Q: What is the target, and where does the binder sit?

A: The target is mycoredoxin, a small redox protein. A helical minibinder of 72 residues is modelled against its cysteine-containing motif and the neighbouring loops.

Q: The target sequence is: MDYTPAAGTITMFSTSWCGYCRRLKSQLDAQGIGYQEINIEEVEGTAELVASLNGGNQTVPTVIFPDGSTATNPSVSEVKARVAA

The starting binder is: SNDDAFEEMSYELEDLAAENSLAPHELALKKLRKYKKVFAGVSEDYEEWFSKFEKYLKRQIKALKKKLKAAN

This is the structural model for those sequences.
Amino acid sequence: MDYTPAAGTITMFSTSWCGYCRRLKSQLDAQGIGYQEINIEEVEGTAELVASLNGGNQTVPTVIFPDGSTATNPSVSEVKARVAA
Amino acid sequence: SNDDAFEEMSYELEDLAAENSLAPHELALKKLRKYKKVFAGVSEDYEEWFSKFEKYLKRQIKALKKKLKAAN
Repeated sequence: MDYTPAAGTITMFSTSWCGYCRRLKSQLDAQGIGYQEINIEEVEGTAELVASLNGGNQTVPTVIFPDGSTATNPSVSEVKARVAA
Repeated sequence: SNDDAFEEMSYELEDLAAENSLAPHELALKKLRKYKKVFAGVSEDYEEWFSKFEKYLKRQIKALKKKLKAAN
């Protein structure tokens, strides 16, 4: 599966217990930045994908930008800068 | 407030679980069990979070132990 998001948006991998994910979503909403959320405990294969991006650990939030690059637990400022490219 | 204290606790445990090694995960589980007693009976949302995060920690600890065993 290719999770690369549309221009101007991000893909966010999350879980239901993730407080950092909840905070980032709130900040993204305030900035008007669109995102698609994928719960890695619900979508098959995504926990393994996130682990591959984080040295074996299923660290969330993990974000994919439109250019295919990723970030682990980024600030809203980092997301804003990288999505605007 | 209880929500502020809970949020700070959740970030502490999430930070421990973000480290890709066994010891921080085991520490997070130990702390989680103590915090369950501190927040007992306060909110059904807290109880649900503890249940989900404990299940996650146990799964990760099991996987990390298997990795260490295989490396021997």

How do they meet?

A: The binder's first helix lies against the target's Trp17, Cys18, Gly19 and Tyr20, and its third helix also covers Trp17. All structures here, and all gains, losses and ties, are computed rather than measured. Each mutant is compared with the template, the best design so far.

Q: What does F53M do to the binder?

A: Phe53, in the third helix, rests against the target's Trp17. The mutant is about level by the score, so the template stays. Methionine still touches Trp17, while binder Lys52 replaces Arg59 in a salt bridge to the target's Glu41. Another hydrophobic side chain seems adequate in this setting.

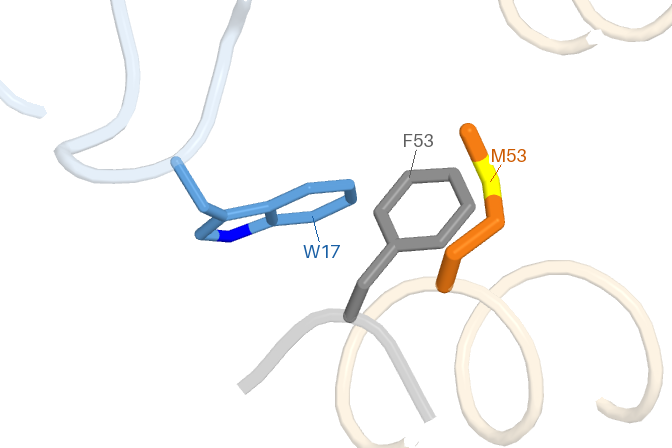
F53M beside target Trp17, with the old side chain gray, the new one orange and the target blue. Only one of the repeated predictions is pictured each time, with dashes for its possible hydrogen bonds; a bond that most other predictions lack is treated as absent in the text.

Q: What about D15V with Q60H?

A: Asp15, in the first helix, packs against and hydrogen-bonds to the target's Tyr20. Gln60, in the third, grazes the target's Asn57 and Gln58. The pair is a far poorer predicted binder, with no reliable placement. Valine's inability to form that hydrogen bond may matter, but neither change is isolated.

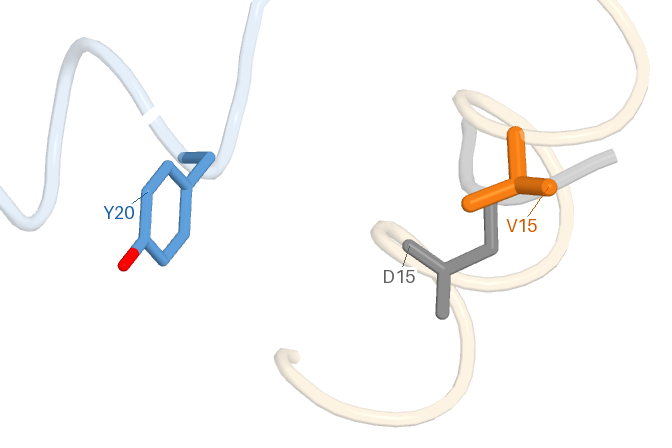
D15V beside target Tyr20.

Q: And Y56F?

A: Tyr56, in the third helix, lies against the target's Trp17. The mutant comes out ahead in the prediction and becomes the template. Phenylalanine keeps that contact, binder His25 and Gln60 gain hydrogen bonds to the target's Asn57, and Gln60 settles against the target's Gln58. Removing the hydroxyl may let the binder fit this loop more closely.

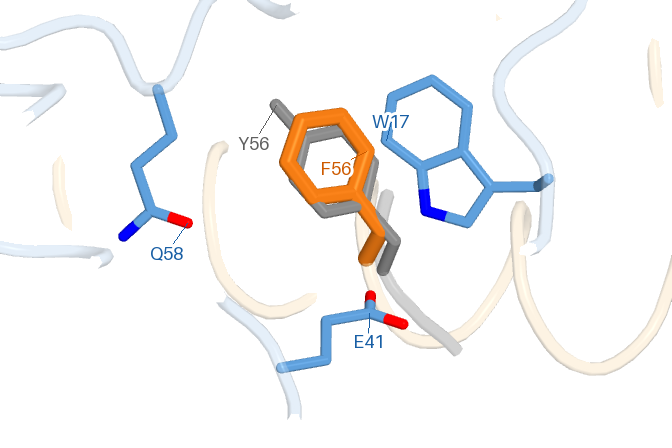
Y56F among target Trp17, Glu41 and Gln58.

Q: How does F53I fare?

A: Phe53 still leans on the target's Trp17 in the new template. The mutant is inferior by the score. Isoleucine reaches Trp17 too, and binder Lys52 and Phe56 even gain packing. A branched side chain perhaps matches the flat indole less well than a ring does.

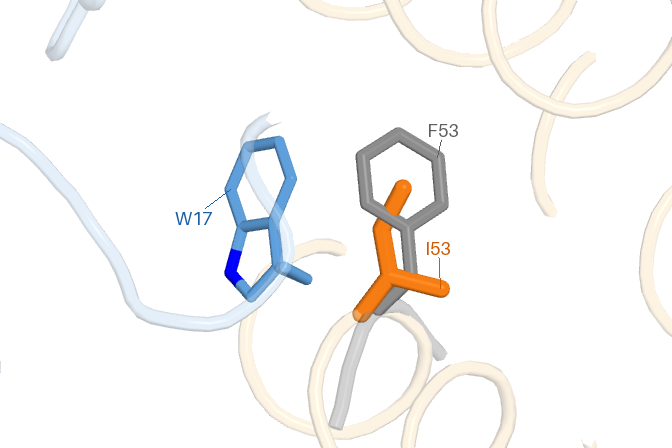
F53I beside target Trp17.

Q: What happens with F53M on this template?

A: It replaces the same ring against the target's Trp17, and this time comes out behind in the prediction. Methionine keeps the contact, but binder His25 and Lys52 lose hydrogen bonds to the target's Asn57 and Ser16, respectively. The effect of a change evidently can depend on its neighbours, here position 56.

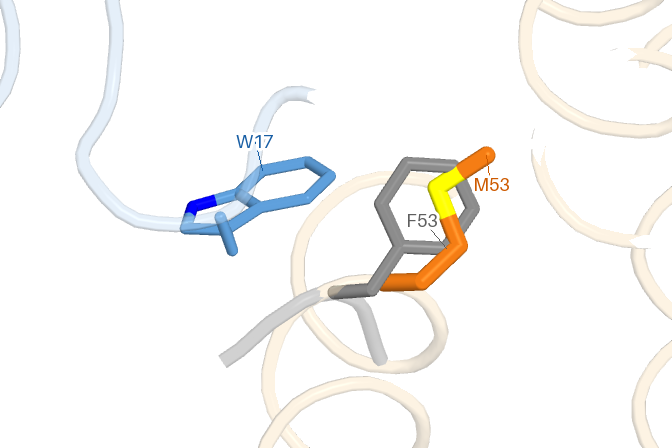
F53M next to target Trp17.

Q: And a larger ring, F53W?

A: Phe53's partner is again the target's Trp17. This mutant is a poorer predicted binder. The new tryptophan meets Trp17, but binder Glu14 shifts its packing from there to the target's Gly19, suggesting that the extra bulk disturbs the fit.

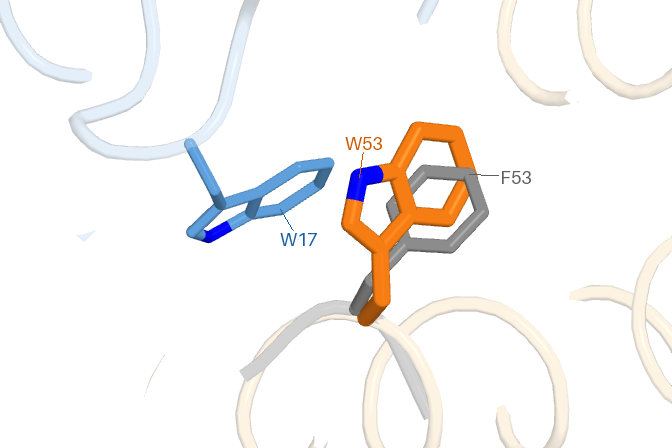
F53W beside target Trp17.

Q: What does E19R do?

A: Glu19, in the loop after the binder's first helix, only brushes the target's Asn57. The prediction is essentially unchanged, and the template stays. Arginine makes equally little contact, which probably explains why reversing the charge hardly matters.

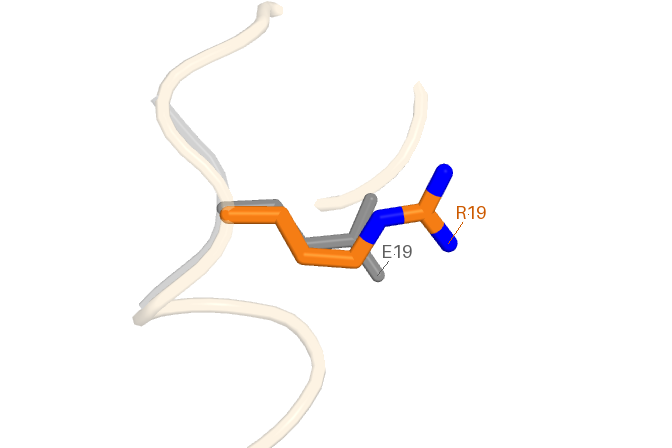
E19R, with no target residue near enough to draw.

Q: What about E14L?

A: Glu14, in the first helix, touches the target's Trp17, Cys18 and Tyr20 and hydrogen-bonds to the backbone of its Gly19. The change is predicted to destabilize the complex greatly. Leucine still meets Trp17 and Tyr20 but loses Cys18 and the hydrogen bond. Backbone NH groups at the start of a helix need acceptors, so covering them with hydrocarbon is probably costly.

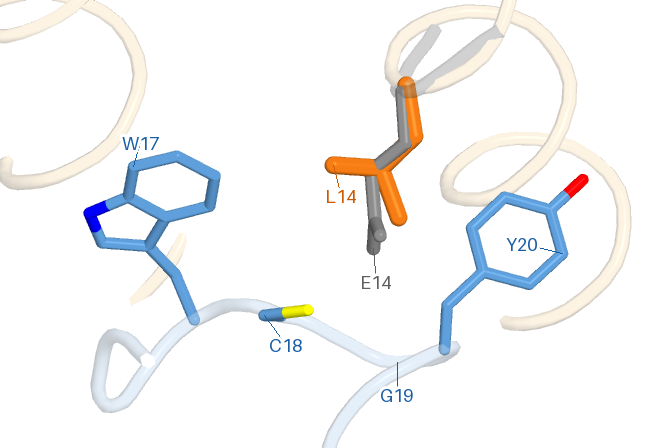
E14L among target Trp17, Cys18, Gly19 and Tyr20.

Q: And W49Q?

A: Trp49, in the third helix, packs against the target's Trp17 and hydrogen-bonds to its backbone. The mutant is superior by the score and becomes the template. Glutamine keeps the packing but bonds instead to the target's Arg22, which also gains a salt bridge from binder Glu7. Engaging Arg22 may outweigh the losses, which include links from binder Lys52 and Arg59 to the target's Ser16 and Glu41.

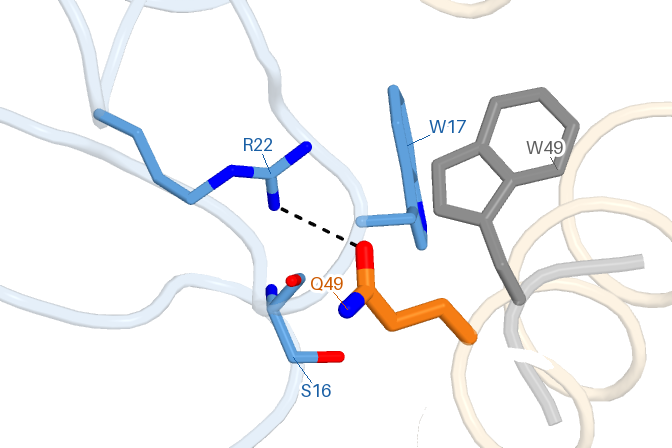
W49Q among target Ser16, Trp17 and Arg22.

Q: How does E14Q compare?

A: Glu14 now hydrogen-bonds to the target's backbone at Gly19 and Tyr20, while touching Trp17 and Cys18. The two designs roughly tie in the prediction, so glutamate stays. Glutamine keeps those bonds and adds one to the backbone of the target's Val60, although binder Gln49 loses its contacts. Hydrogen bonding seems to matter more than charge here.

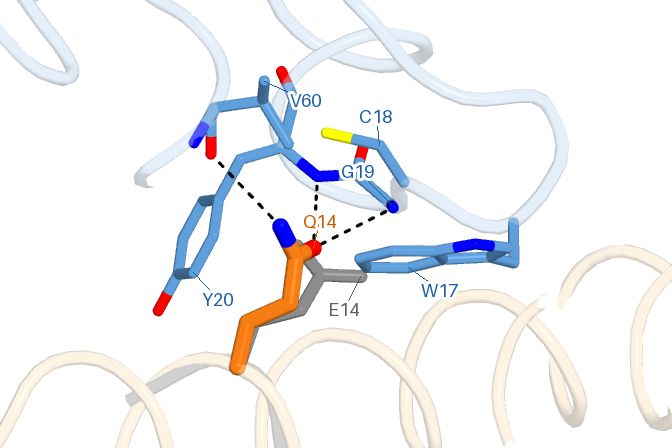
E14Q among target Trp17, Cys18, Gly19, Tyr20 and Val60.

Q: What about E19Q?

A: Binder Glu19 is still just within reach of the target's Asn57. The change is neutral by the score and is not kept. Glutamine stays equally peripheral, so this side chain probably contributes little.

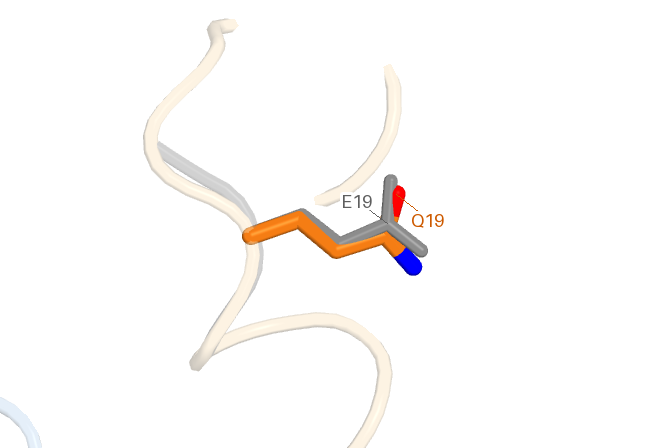
E19Q, with no target residue close enough to show.

Q: And F53D?

A: Phe53 provides a nonpolar face for the target's Trp17. The mutant comes out far behind in the prediction, and no dependable bound arrangement emerges. A short, charged side chain is likely expensive to bury against the indole.

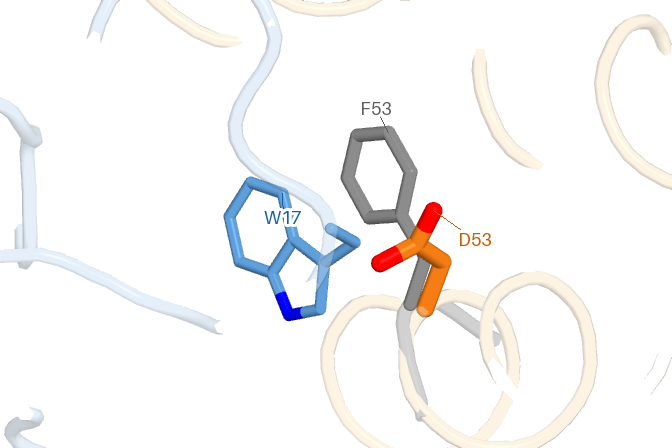
F53D laid onto the template's pose, beside target Trp17.

Q: What do D15W and F53I do together?

A: Asp15 hydrogen-bonds to the target's Tyr20, and Phe53 touches its Trp17. The pair is far inferior by the score, leaving the binder's position uncertain. Isoleucine alone is unfavorable on an earlier template, and losing aspartate's bond may add to that, but their shares cannot be separated here.

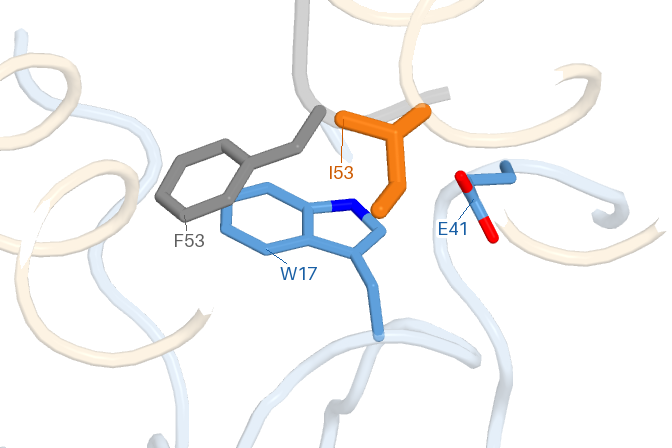
F53I near target Trp17 and Glu41.

Q: What about F50L with F56W?

A: Both sit in the third helix. Phe50 has no consistent target contact, while Phe56 lies against the target's Trp17 and Gln58. The mutant is a better predicted binder and becomes the template. Leu50 also lacks a steady contact, whereas Trp56 keeps both partners and hydrogen-bonds to Gln58. Binder Ser10 bonds to the target's Arg22 and binder Arg59 regains its salt bridge, though binder Gln60 loses its bond to the target's Asn57. Tryptophan's ring NH plausibly helps, but neither change can be credited alone.

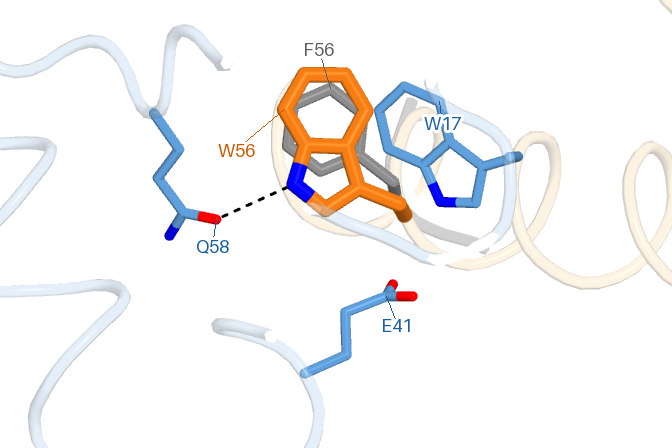
F56W among target Trp17, Glu41 and Gln58.

Q: And F6N with E14D?

A: Phe6, in the first helix, skims the target's Arg22. Glu14 touches the target's Cys18 and Tyr20 and bonds to its backbone at Gly19 and Tyr20. The pair is predicted to destabilize the complex greatly. Asn6 has no lasting contact, yet the shorter Asp14 keeps all of glutamate's, so the contacts do not explain so large a drop.

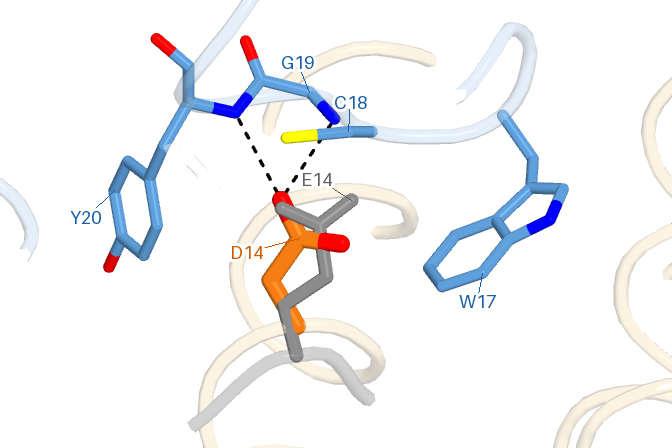
E14D among target Trp17, Cys18, Gly19 and Tyr20.

Q: What does F6M do?

A: Phe6 has only that glancing contact with the target's Arg22. The mutant comes out behind in the prediction. Methionine makes no steady contact, and binder Ser10 loses its bond to Arg22. The ring may support that bond indirectly.

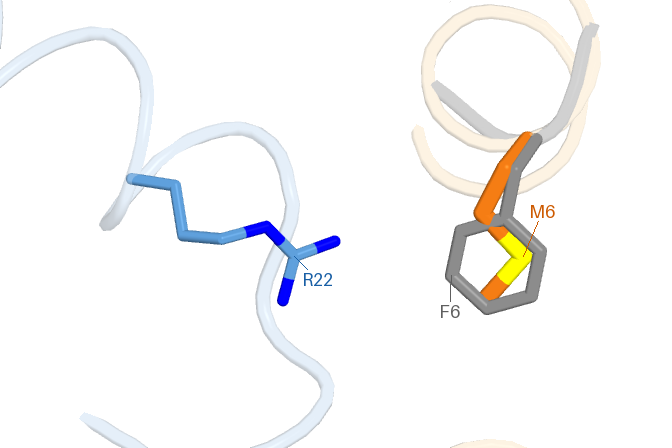
F6M near target Arg22.

Q: Which design is best overall?

A: The template carrying W49Q, F50L and Y56W is a far better predicted binder than the start, with a confidently modelled interface. Its sequence is: SNDDAFEEMSYELEDLAAENSLAPHELALKKLRKYKKVFAGVSEDYEEQLSKFEKWLKRQIKALKKKLKAAN

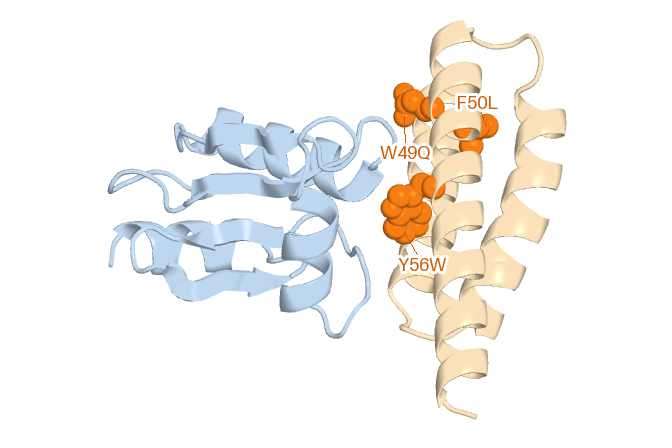
The whole final complex, with the target pale blue, the binder pale orange and side chains that differ from the start as orange spheres.

Q: What does this target want from a binder?

A: The predictions favor surrounding the target's Trp17 with binder Gln49, Phe53 and Trp56. Gln49 and Trp56 combine packing with hydrogen bonds to the target's Arg22 and Gln58, respectively, although Trp56 is assessed only alongside Leu50. At binder position 14 they favor glutamate or glutamine, bonding to the target's backbone at Gly19 and Tyr20, with binder Tyr11 and Asp15 against Tyr20. Around this core, binder Glu7 and Ser10 engage the target's Arg22, binder Arg59 pairs with its Glu41, and binder Asn20 and His25 meet its Asn57.

The predictions disfavor leucine at binder position 14 and replacing Phe6. No replacement tried improves on Phe53, and aspartate there is especially poor. Replacing Asp15 looks risky, though that evidence comes only from paired changes, while binder position 19 tolerates both arginine and glutamine.